# A minibinder against Puniceicoccales acylphosphatase

Target, acylphosphatase from Puniceicoccales: MTDTVFYLDCWFTGHVQGVGFRYQSASTAKGFEVSGTVQNLADGRVYLRAEGEEAEIRAFYDTLAEEMEDYIRDVEVKTGNGARSCQGFSILT

Starting binder, 66 residues: SRFGLPLSPAIMAKVAERAAAKARRQGSPEALQLVEQYREVAKTADDEERQRRFREFLRRFREIVP

Predicted starting complex, target first:
Amino acid sequence: MTDTVFYLDCWFTGHVQGVGFRYQSASTAKGFEVSGTVQNLADGRVYLRAEGEEAEIRAFYDTLAEEMEDYIRDVEVKTGNGARSCQGFSILT
Amino acid sequence: SRFGLPLSPAIMAKVAERAAAKARRQGSPEALQLVEQYREVAKTADDEERQRRFREFLRRFREIVP
Repeated sequence: MTDTVFYLDCWFTGHVQGVGFRYQSASTAKGFEVSGTVQNLADGRVYLRAEGEEAEIRAFYDTLAEEMEDYIRDVEVKTGNGARSCQGFSILT
Repeated sequence: SRFGLPLSPAIMAKVAERAAAKARRQGSPEALQLVEQYREVAKTADDEERQRRFREFLRRFREIVP
């Protein structure tokens, strides 16, 4: 029984809302063994959380960041290990 | 991508191991050969070149094993 996962929290700044960012995030996540969430924040950023095996999560992030590079002006990333908090990958409103 | 995170050699090795396992499960000699070519990329001394070649490997691998 595993109760600890690697997690990655990202805050994307730029022209990231209203451009399909959340949809693309969920679509890309289908190609990896990841769970998590993605949502627009009131301050104009996009917040993404991903959980799973570290190598999967890092590969997912690198793929997504490459796909959305033209929309991103800046990103803040925090990682760690903790209790699993997400099942599947969901877009939050 | 200029927003990618620097990946340690240890993480790159784990990604390659998972890729090889996935390729074996799907019975894809093409994908396994790509992982073998990637093993030489891991020996690249220059960090920036190694990171670029690793991203190219990931892109090519996903084309074969989506």

The site ran along an acid-rich helical stretch of the target, from about A55 to E69, and took in the nearby I72 to V75 segment and the loop residue F32. The binder approached it with an N-terminal loop and helices 1 and 3. All structures and binding outcomes here were computed, and none was measured. Each variant was built on the best design so far, the incumbent, and swaps always name binder residues.

## The N-terminal loop and the end of helix 3

The first variant was S1H/F3Q. Binder S1 had rested against target E66, while F3 lay across target E69, I72, R73, D74 and V75 and hydrogen-bonded through its backbone to target Y61. With both swaps applied, binding was presumably reduced. The binder could not be placed reliably on the target, and neither swap could be blamed individually.

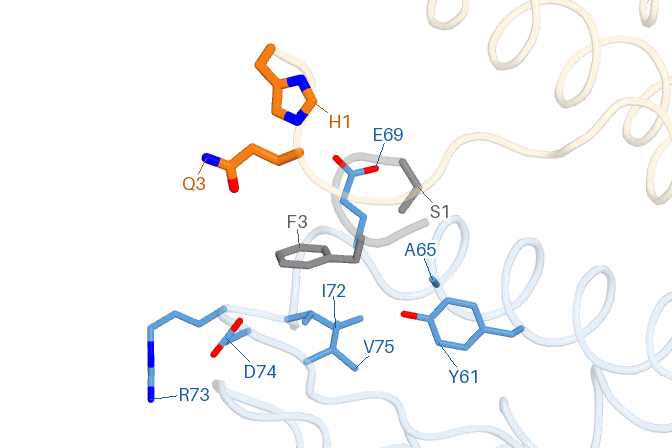
S1H/F3Q laid onto the earlier pose near target Y61, E69 and I72 to V75, with old side chains gray, new ones orange and target residues blue. The close-ups each come from a single predicted structure, whose polar contacts are dashed; the text follows the consensus of the predictions, so the two can differ.

R62W put a bulky aromatic ring on helix 3, where the arginine had leaned on target F32. With this swap, contact with the target was expected to weaken. No dependable pose emerged. Perhaps the rigid indole could not fit where a flexible chain had.

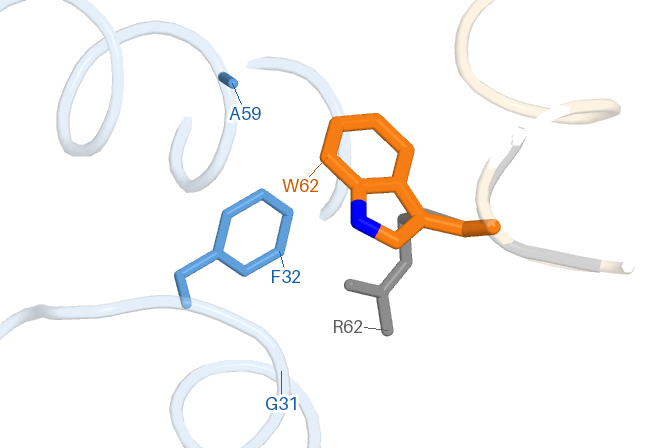
R62W laid onto the earlier pose, beside target G31, F32 and A59.

F3A cut the ring that spanned target E69 and I72 to V75 down to a methyl group. The result was likely a poorer binder than the incumbent. Its placement was uncertain, but this single swap suggested that the surface buried by the ring helped hold the loop down.

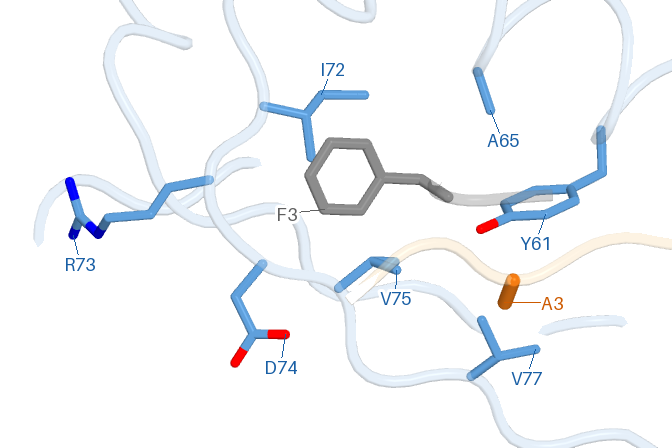
F3A with target Y61, A65, I72 to V75 and V77.

R2N replaced an arginine that had formed a salt bridge with target E69 and a hydrogen bond to the backbone of target I72. Modelling suggested poorer binding and gave no trustworthy pose. Asparagine is short and neutral, so the lost charge pair was a plausible cause.

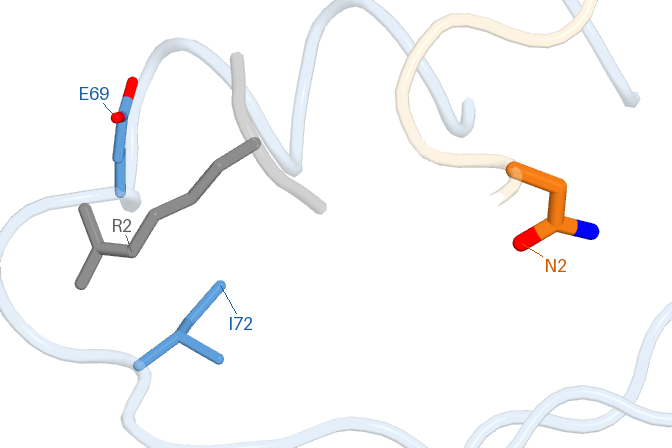
R2N laid onto the earlier pose, near target E69 and I72.

F3Q was then tried alone, putting an amide where the ring had met target E69 and I72 to V75. Against the incumbent, the computed outcome was negative for binding. The complex was again unresolved. Glutamine has more reach than alanine, so length without a broad nonpolar face appeared insufficient.

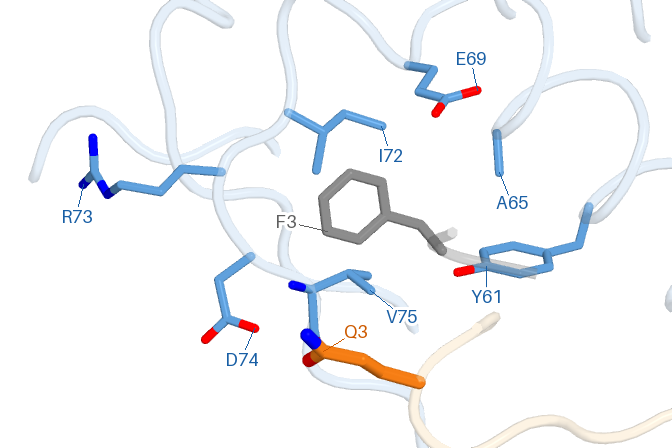
F3Q laid onto the earlier pose, among target Y61, E69 and I72 to V75.

F3V/I11Y exchanged the same ring for a small branched side chain and altered helix 1, where I11 had touched target E54 and R58. The pair was likely detrimental to binding. No reliable pose was found. Valine may have been too small, as alanine seemed to be, though the tyrosine could also have interfered.

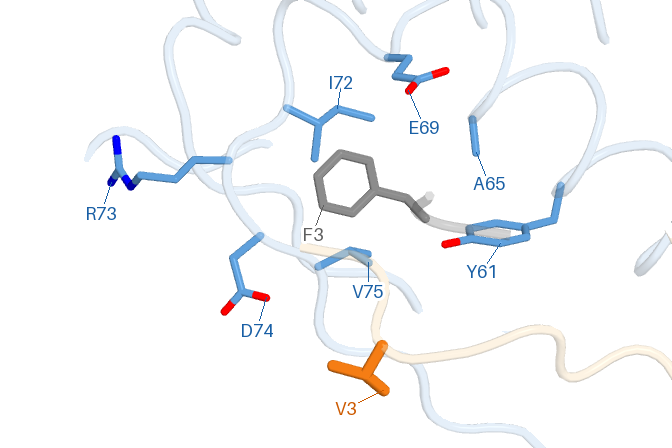
F3V laid onto the earlier pose, among target Y61, E69 and I72 to V75.

L5M/R62V changed a leucine that had sat against target Y61 and V77, its backbone bonded to target D62, along with the arginine beside target F32. With these applied, binding was presumably reduced. The binder's position was too uncertain to explain the loss, and the starting design remained the incumbent.

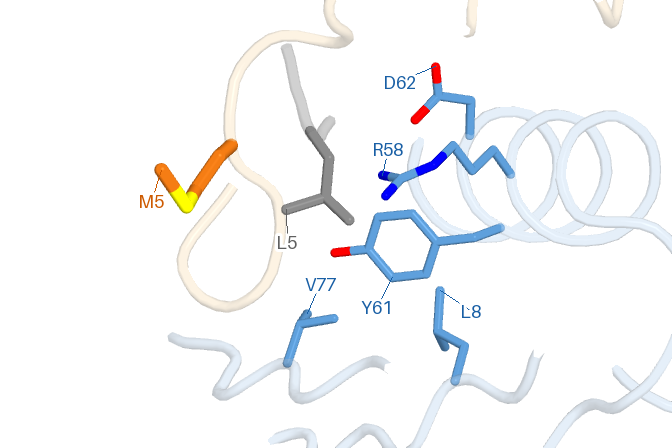
L5M laid onto the earlier pose, near target R58, Y61, D62 and V77.

## The helices and the adjoining loop

A10E/R62V paired the same replacement of the arginine beside target F32 with a swap at binder A10, which had no stable contact with the target. With this pair, binding was predicted to strengthen greatly, and the variant became the incumbent. Binder E10 made no lasting contact either, and V62 only grazed target G31. Elsewhere, binder L7 gained target A59 and D62, and I11 traded target R58 for A55. Binder F3 lost target E69, and L5 lost target V77.

Contacts at the swapped positions did not explain so large a gain. The binder may have settled differently against the target helix, but A10E was never tested alone.

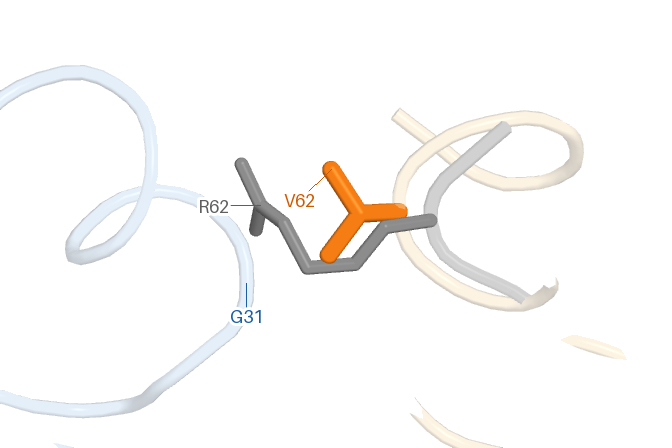
R62V beside target G31, with the old binder laid onto the new pose.

F3Q/L5F removed the ring lying on target I72 to V75 and added one at binder L5, which had touched target R58 and Y61 and bonded through its backbone to target D62. This was likely a far poorer binder than the incumbent. It could not be placed with confidence. A ring two positions along apparently did not stand in for F3.

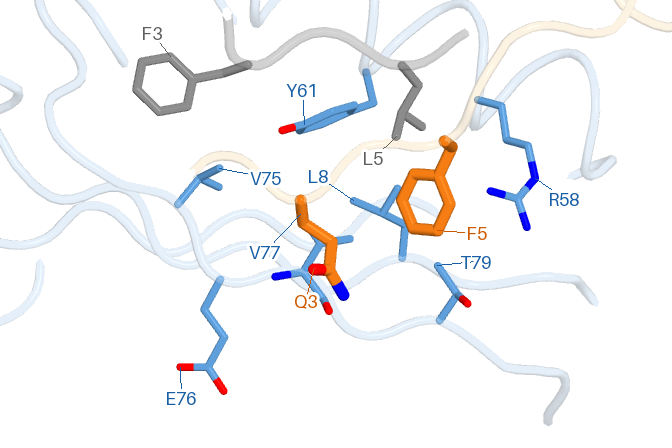
F3Q/L5F laid onto the earlier pose, near target R58, Y61 and V75 to V77.

F54I altered a helix 3 residue that had rested on target A59. The calculation suggested much poorer binding, with no settled pose. Isoleucine is also hydrophobic, but it is shorter and branches near the backbone. It may have failed to reach the small alanine or to support the binder's own helical packing.

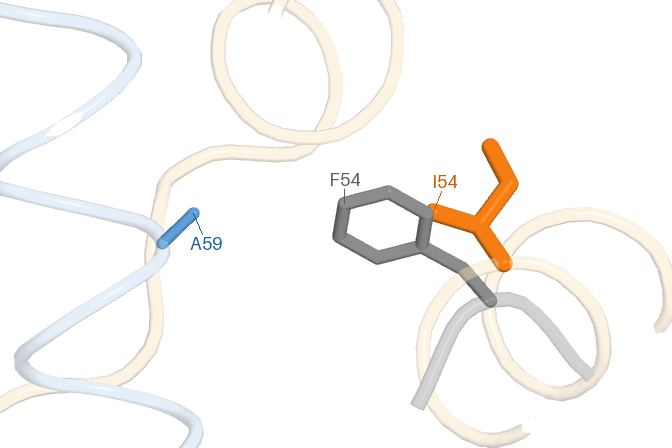
F54I laid onto the earlier pose, opposite target A59.

K14H/R39Q changed a helix 1 lysine that had lain against target A55 and a helix 2 arginine with no consistent target contact. The computed outcome was negative for binding. Binder H14 kept target A55 and both touched and hydrogen-bonded to target E53, while L5 lost target R58. Removing two positive charges may have cost more against this acidic site than the new bond returned.

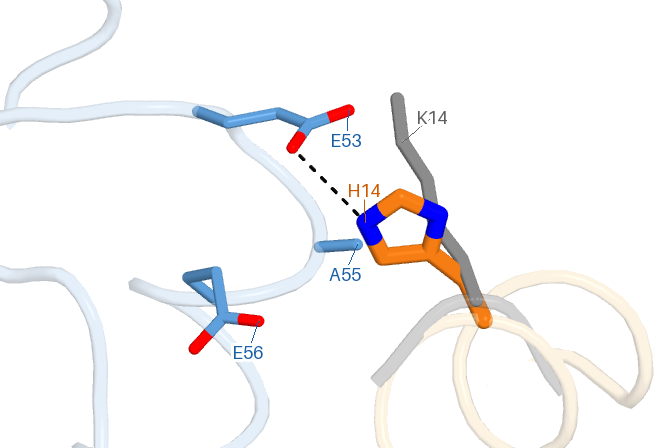
K14H with target E53, A55 and E56.

R2Y/L58Y placed tyrosines where binder R2 had paired with target E69 and L58 had contacted target F32. Relative to the incumbent, this was likely very detrimental to binding. No credible pose remained. A lost salt bridge, crowding at target F32 or both could have been responsible.

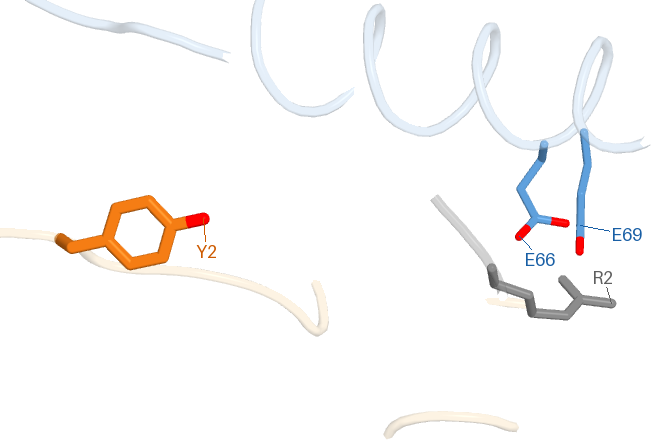
R2Y laid onto the earlier pose, near target E66 and E69.

F3W/G4R enlarged the ring on target I72 to V75 and replaced a glycine that had just brushed target Y61, D62 and A65. With both applied, binding was presumably reduced. Binder W3 kept the backbone bond to target Y61 and most of the packing, losing target R73 but adding A65 and E69. Binder R4 formed salt bridges with target D62, E66 and E69, and I11 regained target R58.

However, binder L5 lost target R58 and its backbone bond to target D62, and binder R55 no longer lay against target E66. The new arginine may have competed for acidic partners that were already in use.

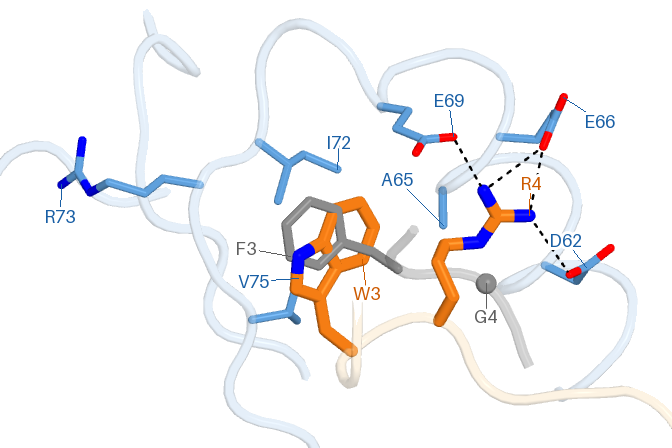
F3W/G4R with target D62, A65, E66, E69, I72, R73 and V75.

## The binder's C-terminal region

V65L lengthened a residue in the binder's tail that had made no persistent target contact. With this swap, binding was expected to strengthen, and the variant became the incumbent. Binder L65 now lay against target K30, and the backbone of binder P66 hydrogen-bonded to the same lysine. Leucine's extra reach probably let the tail settle at this edge of the site.

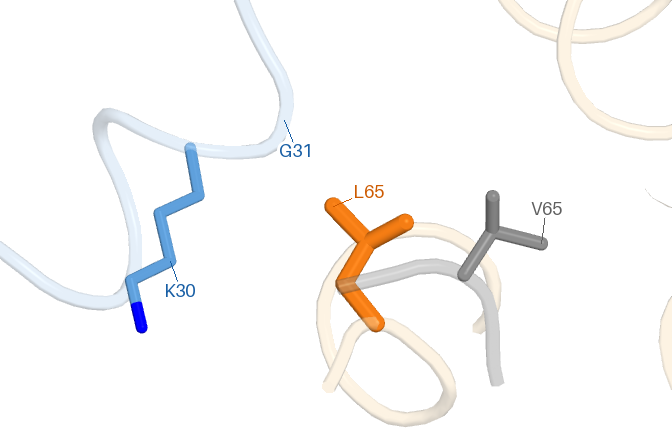
V65L near target K30 and G31, with the old binder laid onto the new pose.

A19L/V62R enlarged a helix 1 alanine with no regular target contact and restored arginine at binder position 62, where valine had by then come to rest on target F32. This was likely a better binder than the incumbent, and both swaps were carried forward. Binder R62 hydrogen-bonded to the backbone of target S27 and touched target G31, while L19 found no steady partner on the target. Binder V15 lost target F32 and A59, and binder F61 lost target G31.

The new hydrogen bond may have helped, or leucine may have firmed up the binder's fold. Since both directions of the arginine and valine exchange appeared in improved pairs, neither residue could be called preferable on its own.

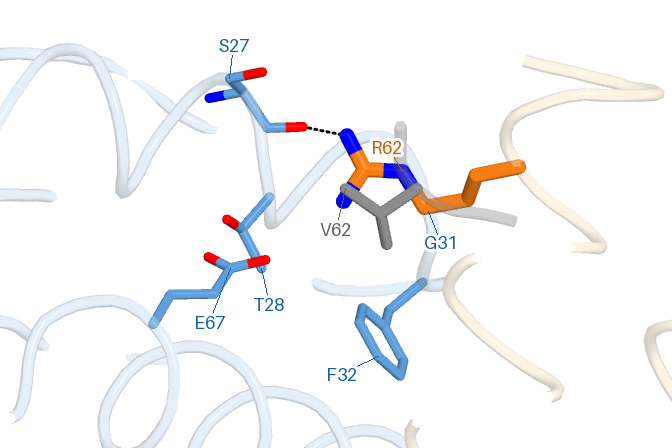
V62R with target S27, T28, G31, F32 and E67.

## The loop across the target's helix and strand

F3I/L7N replaced the ring on target I72 to V75 and a leucine that had covered target R58, A59 and D62. Modelling suggested far poorer binding. Binder I3 kept the backbone bond to target Y61 and picked up target A65 and E69, but lost R73 and D74. Binder N7 hydrogen-bonded to target R58 and D62 but gave up A59, and binder I11 and K14 both left target A55. Exposed hydrogen bonds compete with water and may have been a poor trade for nonpolar packing, although the two swaps were not separated.

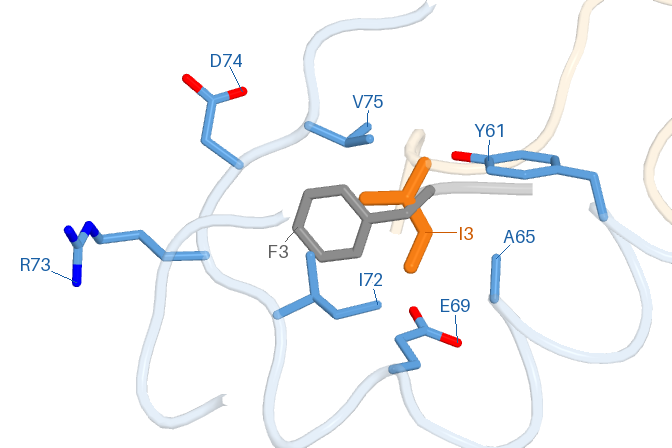
F3I among target Y61, A65, E69 and I72 to V75.

## The whole interface

The best design carried A10E/A19L/V65L, with position 62 back at arginine. It was predicted to bind far better than the start, through a confidently modelled interface.

Its sequence: SRFGLPLSPEIMAKVAERLAAKARRQGSPEALQLVEQYREVAKTADDEERQRRFREFLRRFREILP

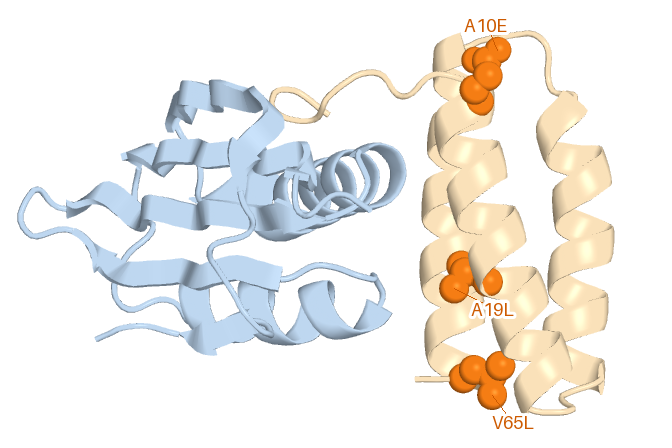
The final complex, with the target pale blue, the binder pale orange and the A10E, A19L and V65L side chains as orange spheres.

The predictions favored a binder loop with phenylalanine at position 3 on target I72 to V75, and leucines at 5 and 7 on the target helix. Backbone hydrogen bonds tied that loop to target Y61 and D62. The binder's helices supplied further nonpolar contact, with I11, V15 and the K14 side chain around target A55, F54 on target A59 and L58 on target F32. Among these, F54 was tested alone, and the ring was strongly preferred to isoleucine.

Positive side chains suited the acidic surroundings in the final model, where binder R18 paired with target E56 and R55 with target D62 and E66. Single swaps also favored arginine over asparagine at binder position 2 and leucine over valine at 65, although neither was among the final contacts. Binder E10 and L19 came with improved pairs, but their own contributions remained unknown.

The predictions argued against shrinking binder F3 or making it polar, and against tryptophan at binder position 62. Less directly, paired swaps cautioned against changing G4, L5 or L7, putting tyrosine at 11 or 58, or shedding the charges of K14 and R39. Extra hydrogen bonds and salt bridges were not favored in variants that also lost the loop's existing contacts with the target helix.